The target was the bacterial enamine deaminase RidA: MNEAELNAGLCATPQYRYADRLGDRLFVAGQVPLDSHGHLVGPQDPGAQALQCLRNLEQLLAVHEFQVKDIRQLVVYVIGDQASLSAAWSAVAGWFGGQVPPATLLGVAGLGYVGQLVEIDATVIKA

The starting binder was a nanobody, numbered sequentially along its chain: QVQLVETGGGLVQAGGSLRLSCAASGRSISYYTIAWFRQAPGTEREFVALIFGSGRTKYADSVKGRFVISRDNDKNMAYLQMNSLKSEDTAIYYCGANEVTSPDFSYSASDFKYWGQGTQVTVSS

Folding the sequences together gives this model.
Amino acid sequence: MNEAELNAGLCATPQYRYADRLGDRLFVAGQVPLDSHGHLVGPQDPGAQALQCLRNLEQLLAVHEFQVKDIRQLVVYVIGDQASLSAAWSAVAGWFGGQVPPATLLGVAGLGYVGQLVEIDATVIKA
Amino acid sequence: QVQLVETGGGLVQAGGSLRLSCAASGRSISYYTIAWFRQAPGTEREFVALIFGSGRTKYADSVKGRFVISRDNDKNMAYLQMNSLKSEDTAIYYCGANEVTSPDFSYSASDFKYWGQGTQVTVSS
Repeated sequence: MNEAELNAGLCATPQYRYADRLGDRLFVAGQVPLDSHGHLVGPQDPGAQALQCLRNLEQLLAVHEFQVKDIRQLVVYVIGDQASLSAAWSAVAGWFGGQVPPATLLGVAGLGYVGQLVEIDATVIKA
Repeated sequence: QVQLVETGGGLVQAGGSLRLSCAASGRSISYYTIAWFRQAPGTEREFVALIFGSGRTKYADSVKGRFVISRDNDKNMAYLQMNSLKSEDTAIYYCGANEVTSPDFSYSASDFKYWGQGTQVTVSS
């Protein structure tokens, strides 16, 4: 919905705000593994989906003048068995170079888009 | 599959600077940890620097403070700025990429799946 977010190549969210900035805080919608055209990235691949979620998060932060270091907490939602949770987590940990902010990894029964296996929520606050 | 091409090598006097570029095609570099390695004749590829997806960087002790790794996801480029060059920096420099699927953060050359062809850097005294 925000024009700057669309211009940065994030998927359109016409029904809700993708992010809402209040001072030193950025409230973000859950990151989903869609590209700028709304296509699922990494079908049946929770690791690839986790990476796309993080790429979308990084781009959203940049649009709002925040940085990856401002991520204070993550919640990683994964559909599937323990192997799927492990694959998603390995991608998250690798992306952060082993310095992941405080994080929760949860198995869930379903997520909002067809084929979606991973969603990532974040708490974002400037120091 | 990502394809990588290094440019920017050449002959430079000791104390000088060079900027190496790594152009990626086929896939966005945002999906990869990007690293620079170098190789002098008769040696194995030596780690120089890496940049994680998050933007966190690591450097070999021999280049720390002199070299700066960076990336520009929009241009699908990674860079190595090399300052205060020494004759010991003479080598072929390789850009490598690894998909971010492993928590091991002390990457050896064997952990990187995709490589460019290399670019020669020669530092003269």

All structures and effects described here were computed, and none has been confirmed by experiment.

## Phe52→Tyr and Ser54→Gly

In the binder's CDR2 loop, Phe52 rested against target Gly97. Ser54 lay against target Trp95 and Phe96 and hydrogen-bonded to the Trp95 backbone through both its side chain and its own backbone.

The two replacements were predicted to make a tighter binder, and this variant became the parent. Tyr52 still met Gly97, while Gly54 kept only the backbone-to-backbone bond. Glycine may have let the loop settle more comfortably, though either change could have supplied the gain.

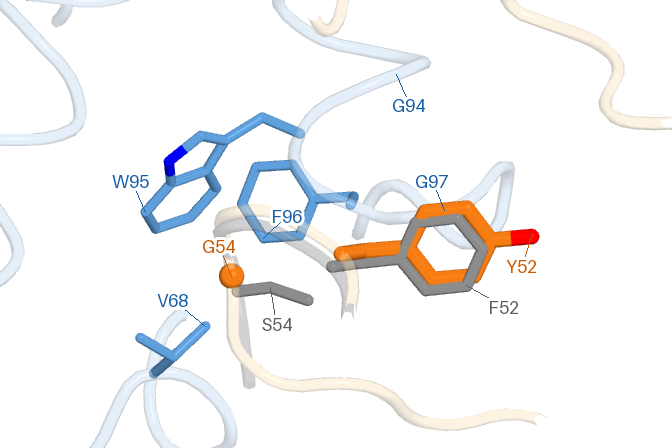
Ser54→Gly and Phe52→Tyr near target Trp95, Phe96 and Gly97, with old side chains in gray, new ones in orange and target residues in blue. Here and below, any dashes link polar atoms that lie close in one sampled model; the description keeps to bonds found in a majority of the models.

## Gly53→Arg and Val100→Ala

Binder Gly53 only grazed target Glu58 and Trp95, while Val100, in CDR3, sat against target Leu51, Gly94 and Trp95.

The variant was expected to hold RidA more loosely than the parent. Arg53 reached Leu51 and Trp95, and binder Thr101 gained a hydrogen bond to target Ser90, but Ala100 made no lasting contact. The additions probably could not make up for uncovering a hydrophobic patch.

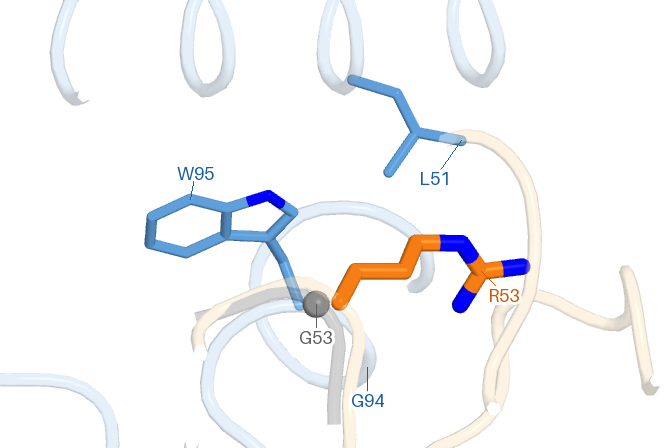
Gly53→Arg beside target Leu51, Gly94 and Trp95.

## Ser28→Tyr, Tyr31→Trp, Gly54→Phe and Val100→His

In CDR1, Ser28 brushed target Arg55 and Tyr31 leaned on target Leu51. Binder Gly54 bonded to the target's Trp95 backbone, and Val100 covered Leu51, Gly94 and Trp95.

The prediction classed this variant as strongly affinity-lowering. It gave no reliable binding pose, so no new contacts could be read. All four side chains had grown, making crowding a plausible cause.

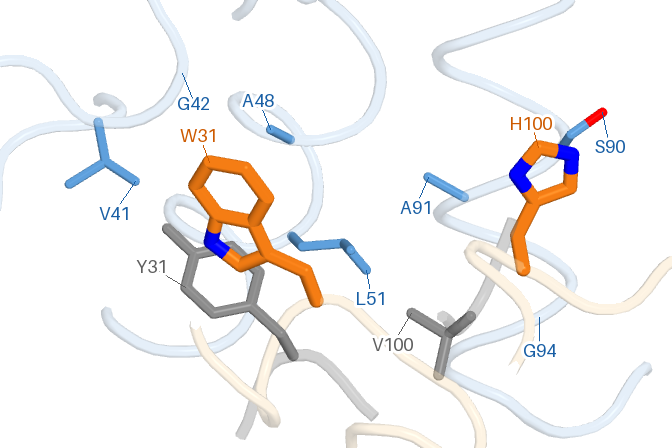
Tyr31→Trp and Val100→His near target Ala48, Leu51, Ala91 and Gly94.

## Ser30→Arg and Gly54→Asp

Binder Ser30 lay against target Arg55 and hydrogen-bonded to it, while Gly54 paired with the backbone of target Trp95.

These replacements likely made a much looser binder, one the prediction could not place with confidence. Arg30 could have been repelled by Arg55, and Asp54 may have brought a negative charge too near the target's backbone oxygens.

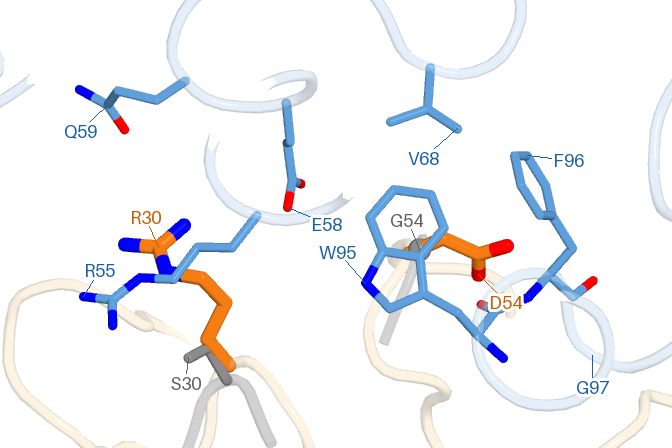
Ser30→Arg and Gly54→Asp laid onto the parent's pose, near target Arg55, Glu58, Trp95 and Phe96.

## Ser28→Ile and Gly54→Asn

Binder Ser28 had only a glancing contact with target Arg55, and Gly54 made its backbone bond to target Trp95.

The modelled hold was far weaker than the parent's, with no dependable pose. Asparagine is uncharged, so charge alone seemed unlikely to explain the trouble at position 54. Limited room fitted better, although Ile28 could also have been responsible.

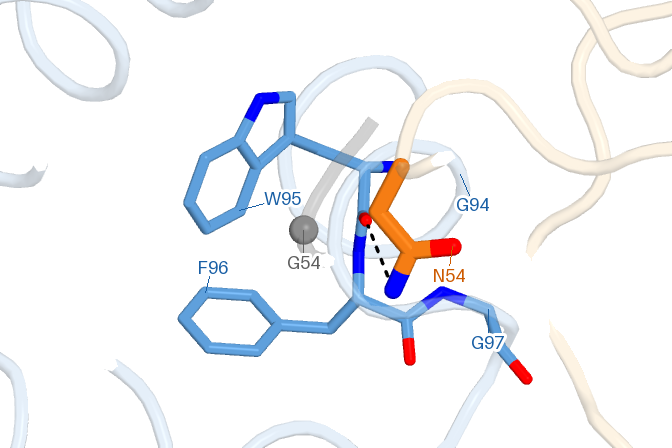
Gly54→Asn next to target Gly94, Trp95, Phe96 and Gly97.

## Tyr52→Gln and Ser102→Asp

The binder's Tyr52 lay over target Gly97, and Ser102 skimmed target Ser90 and Gly94.

This variant was predicted to lower affinity sharply, and its position on the target was uncertain. Glycine leaves its backbone exposed for a flat ring to cover, which flexible glutamine probably did poorly. Asp102 also added a charge beside uncharged target residues.

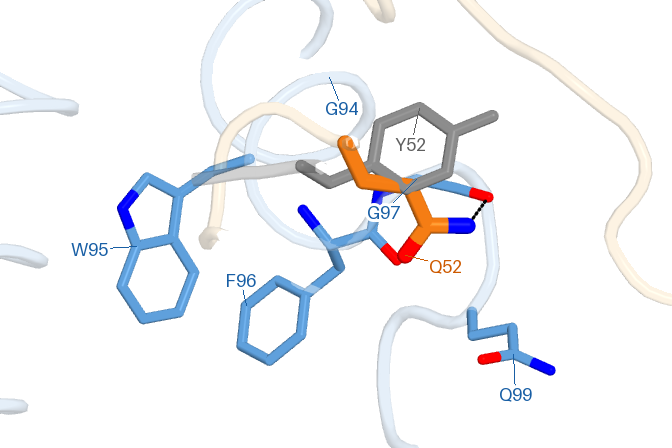
Tyr52→Gln near target Gly94, Trp95, Gly97 and Gln99.

## Val100→Ile and Phe105→Leu

Both sites were in CDR3. Val100 nestled against target Leu51, Gly94 and Trp95, whereas Phe105 hardly reached Gly94 in this parent.

The pair was predicted to make a much tighter binder, which became the new parent. Ile100 kept valine's partners, and Leu105 had no consistent contact. Binder Tyr31 now also met target Ala48, and Thr101 met target Ala91. Isoleucine's extra carbon plausibly filled the hydrophobic patch better, though it was not tested alone.

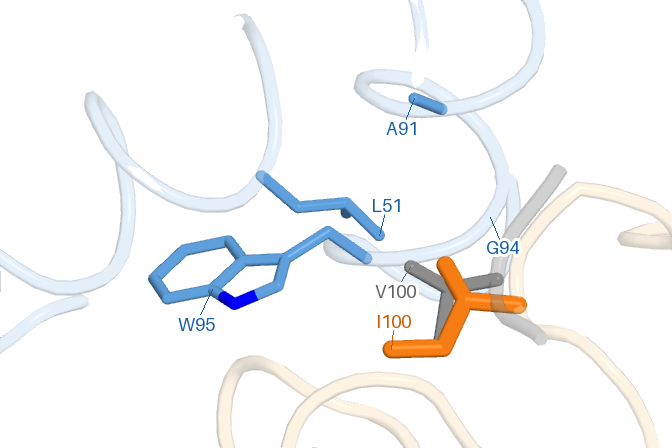
Val100→Ile among target Leu51, Ala91, Gly94 and Trp95.

## Tyr52→Asp, Gly53→Arg, Gly54→Phe and Ile100→Leu

In the parent, Tyr52 covered target Gly97, and the backbones of Gly53 and Gly54 both hydrogen-bonded to target Trp95. Ile100 contacted Leu51, Gly94 and Trp95.

The variant was expected to grip RidA far more loosely, and no convincing complex emerged. Losing the ring and enlarging both glycines probably spoiled CDR2's close fit, with the part played by Leu100 unknown.

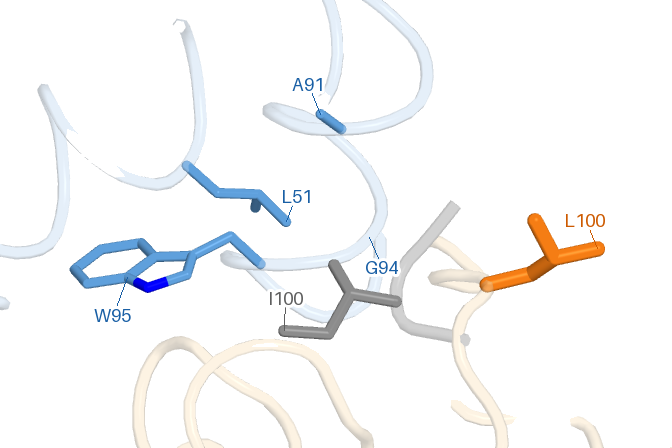
Ile100→Leu laid onto the parent's pose, with target Leu51, Ala91, Gly94 and Trp95.

## Ser28→Gly, Tyr31→Leu, Thr101→Ile and Pro103→Val

In this parent, Ser28 hydrogen-bonded to target Arg55, Tyr31 touched target Ala48 and Leu51, and Thr101 rested on target Ala91. Pro103 had no regular partner.

The computed effect was a large drop in affinity. Gly28 lost Arg55, and binder Ser30 no longer nestled against it. Leu31 only grazed Leu51, while Ile101 and Val103 made faint contacts around target Ser90. The binder seemed to have traded firm contacts for marginal ones in both loops.

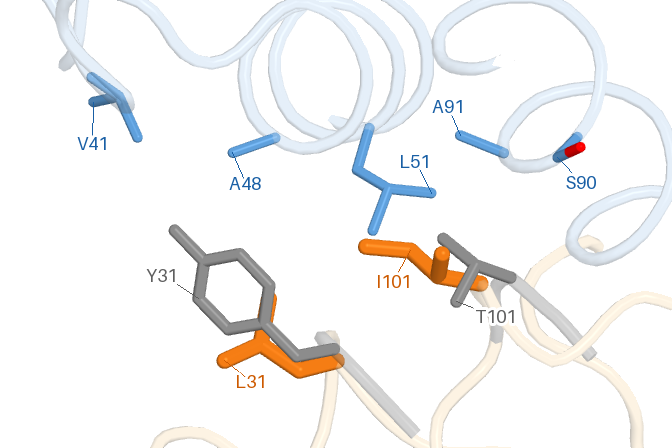
Thr101→Ile and Tyr31→Leu near target Ala48, Leu51, Ser90 and Ala91.

## Ser30→Glu, Tyr52→Lys, Thr101→Ile and Pro103→Glu

Binder Ser30 bonded to target Arg55, Tyr52 met target Gly97, and Thr101 met target Ala91, while Pro103 made no sustained contact.

Together these replacements likely gave a far looser binder, and its pose was unresolved. Glu30 might have paired with Arg55, but any benefit was hidden among changes that included removing the ring at 52 and adding charges beside a largely uncharged surface.

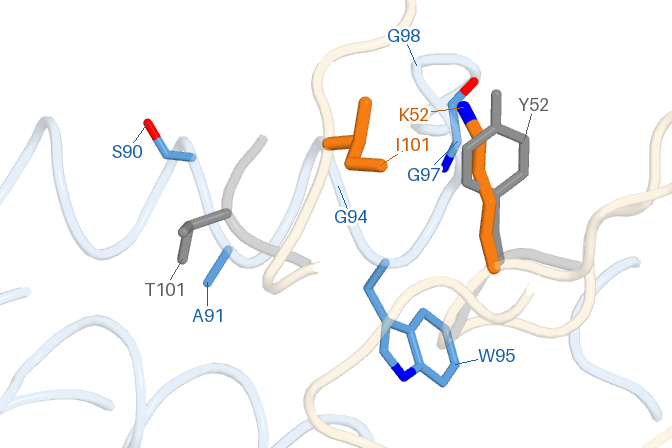
Thr101→Ile and Tyr52→Lys laid onto the parent's pose, near target Ser90, Ala91, Gly94 and Gly97.

## Tyr31→Phe, Leu105→Phe, Tyr107→Asp and Asp111→Asn

Binder Tyr31 sat against target Ala48 and Leu51. In CDR3, Leu105, Tyr107 and Asp111 had no persistent contact with RidA.

The variant was predicted to hold on more tightly than the parent, and all four replacements were carried forward. Phe31 retained Leu51, while the restored Phe105 spread across target Ala93, Gly94, Gly97 and Gly98. A ring covering these small residues was the most visible explanation, though not an isolated one. Asp107 and Asn111 stayed clear of the target.

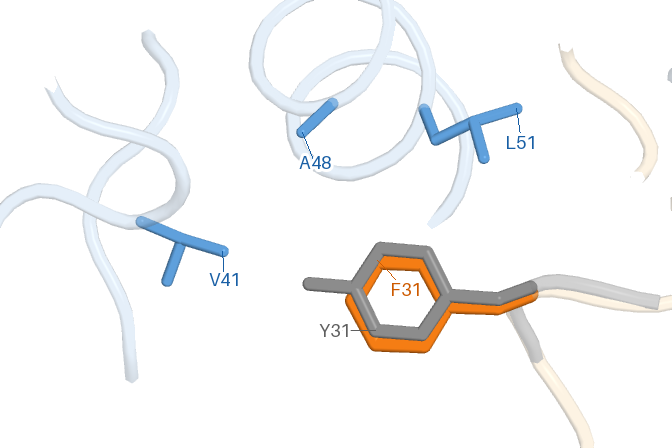
Tyr31→Phe beside target Val41, Ala48 and Leu51.

## Ser28→Arg and Gly53→Thr

Binder Ser28 now only brushed target Arg55, and the Gly53 backbone hydrogen-bonded to target Trp95.

The prediction marked this variant as strongly affinity-lowering and offered no trustworthy pose. Branched threonine may have crowded the approach to Trp95, while Arg28 risked repulsion from Arg55.

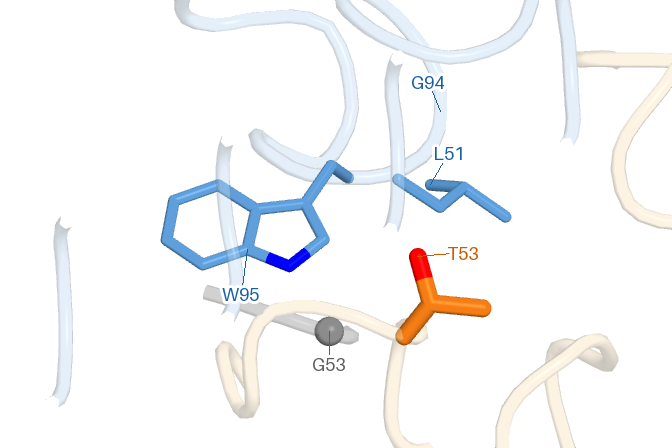
Gly53→Thr near target Leu51, Gly94 and Trp95.

## Ser28→Arg and Ile100→Leu

The parent's Ser28 lay at the edge of target Arg55, and Ile100 fitted against target Leu51, Ala91, Gly94 and Trp95.

The replacements were predicted to make a much looser binder. Arg28 put its positive charge close to Arg55, and binder Ser30 lost both its hydrogen bond and its close contact there. Leu100 kept its other partners but missed Ala91. Repulsion and a poorer hydrophobic fit may both have contributed.

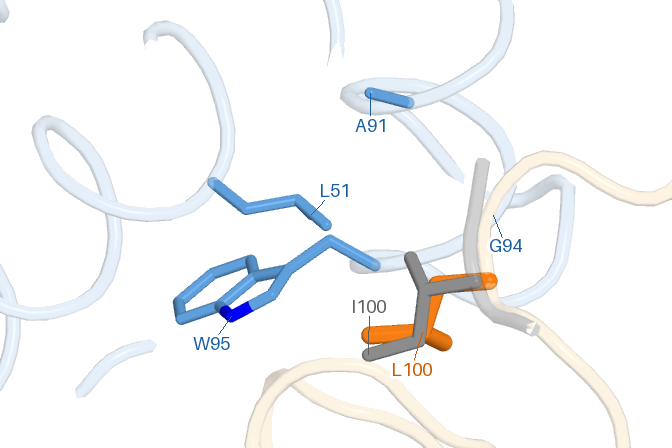
Ile100→Leu against target Leu51, Ala91, Gly94 and Trp95.

## Gly53→Ser and Ile100→Val

Both binder residues engaged target Trp95, Gly53 through a backbone hydrogen bond and Ile100 through a side chain that also reached Leu51, Ala91 and Gly94.

The modelled grip was far looser than the parent's. Ser53 touched Trp95 but lost the bond, and Val100 kept only Leu51 and Gly94. These small changes appeared to weaken the hold on Trp95 from both loops.

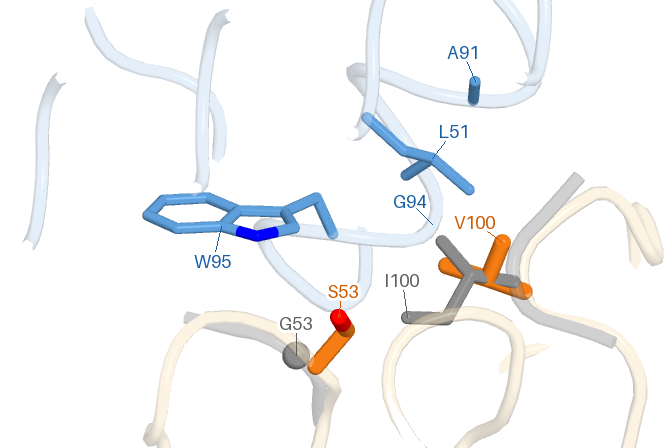
Ile100→Val and Gly53→Ser around target Leu51, Ala91, Gly94 and Trp95.

## Gly54→Ser and Ile100→Val

Binder Gly54 paired with the target's Trp95 backbone, and Ile100 spanned Leu51, Ala91, Gly94 and Trp95. Both replacements restored starting residues.

This variant was computed to lower affinity greatly. Ser54 regained its extra hydrogen bond and its contacts with Trp95 and Phe96, yet Val100 reached only Leu51. Added contact at 54 apparently could not offset the lost hydrophobic cover, and may itself have shifted the binder.

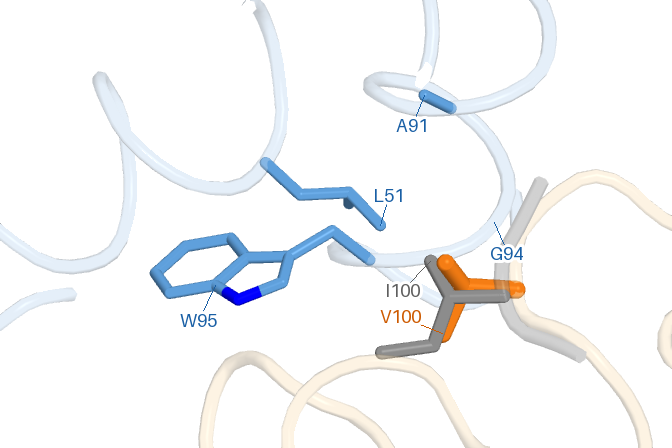
Ile100→Val facing target Leu51, Ala91, Gly94 and Trp95.

## Tyr52→Pro and Pro103→His

Binder Tyr52 rested on target Gly97, and in this parent Pro103 lay against target Ser90 and Gly94.

The pair likely made a much weaker binder, with no well-defined pose. Proline at 52 removed the aromatic ring and may have distorted CDR2, while histidine at 103 could have been too bulky or left CDR3 too flexible.

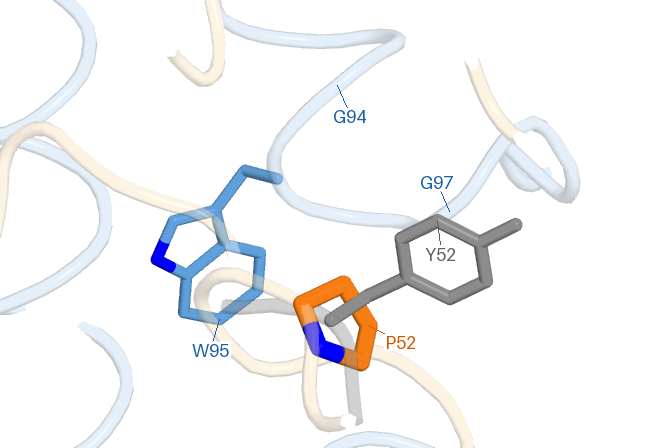
Tyr52→Pro near target Gly94, Trp95 and Gly97.

## Thr33→Ser and Arg56→His

Thr33, in CDR1, just reached target Gly94. Arg56, in CDR2, lay along target Gln99 and hydrogen-bonded to both that residue and the Gly97 backbone.

The variant was expected to hold RidA more loosely than the parent. Ser33 behaved much as threonine had, while His56 touched Gln99 but made neither bond, probably because it was too short. Binder Phe31 gained contact with target Arg55, but Ser30 drew back from it and Gly53 lost its bond to Trp95.

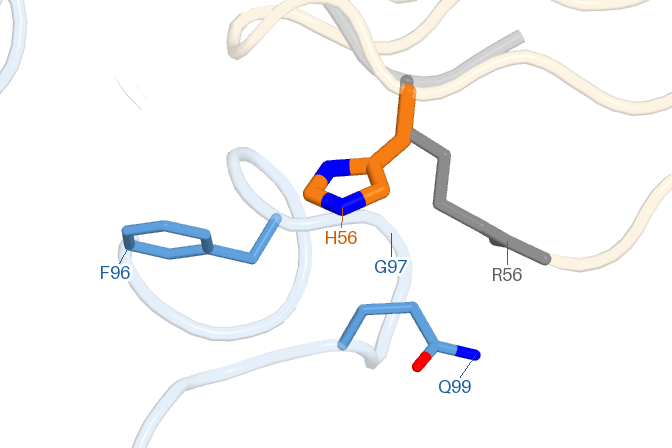
Arg56→His beside target Phe96, Gly97 and Gln99.

## Phe31→Val and Tyr52→Leu

The binder's Phe31 leaned on target Leu51, and Tyr52 on target Gly97.

The predicted loss of affinity was large, and the binder could not be reliably placed. Both new side chains were hydrophobic, suggesting that at least one site needed the reach or flat face of a ring.

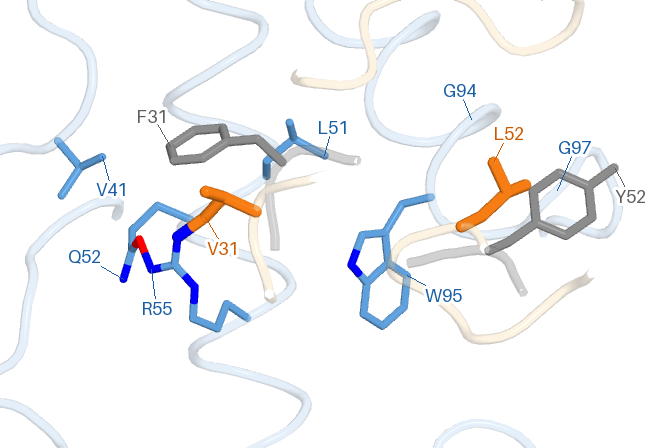
Tyr52→Leu and Phe31→Val near target Leu51, Arg55, Trp95 and Gly97.

## What RidA wanted from a binder

The best design combined Tyr31→Phe, Phe52→Tyr, Ser54→Gly, Val100→Ile, Tyr107→Asp and Asp111→Asn. It had a confidently modelled interface and was predicted to bind much more tightly than the starting nanobody.

Its sequence was: QVQLVETGGGLVQAGGSLRLSCAASGRSISFYTIAWFRQAPGTEREFVALIYGGGRTKYADSVKGRFVISRDNDKNMAYLQMNSLKSEDTAIYYCGANEITSPDFSDSASNFKYWGQGTQVTVSS

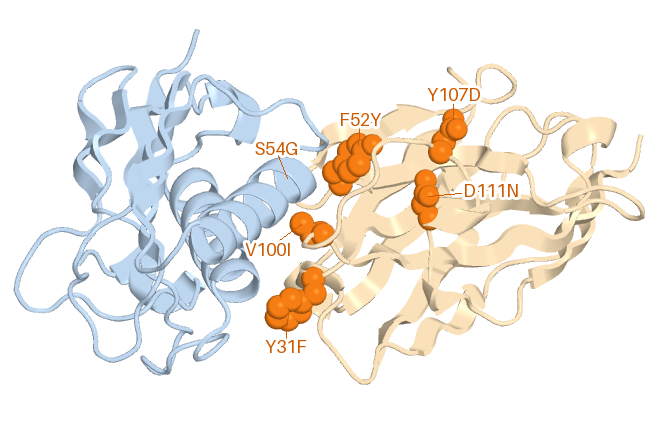
The final complex, with the target in pale blue, the binder in pale orange and side chains that differ from the start as orange spheres.

Replacements always came in groups, so each preference remained an inference. At the center, the predictions favored isoleucine at binder position 100, filling the patch formed by target Leu51, Ala91, Gly94 and Trp95. Beside it, compact Thr101 met target Gly47, Leu51 and Ala91, and Pro103 met Ser90 and Gly94. Glycines at binder positions 53 and 54 let the CDR2 backbone bond to Trp95.

Aromatic rings were favored at binder position 31, against target Leu51, and at 52, over Gly97. Phe105 covered the glycine-rich stretch from Ala93 to Gly98, although leucine there had also featured in a large predicted gain. At the edges, the predictions favored small, polar serines at binder positions 28 and 30 near target Arg55, and a long hydrogen-bond donor, Arg56, reaching Gly97 and Gln99.

The changes to avoid, on these predictions, were adding side chains at binder positions 53 or 54, removing the rings at 31 or 52, shrinking or reshaping Ile100, and placing positive charge next to the target's Arg55.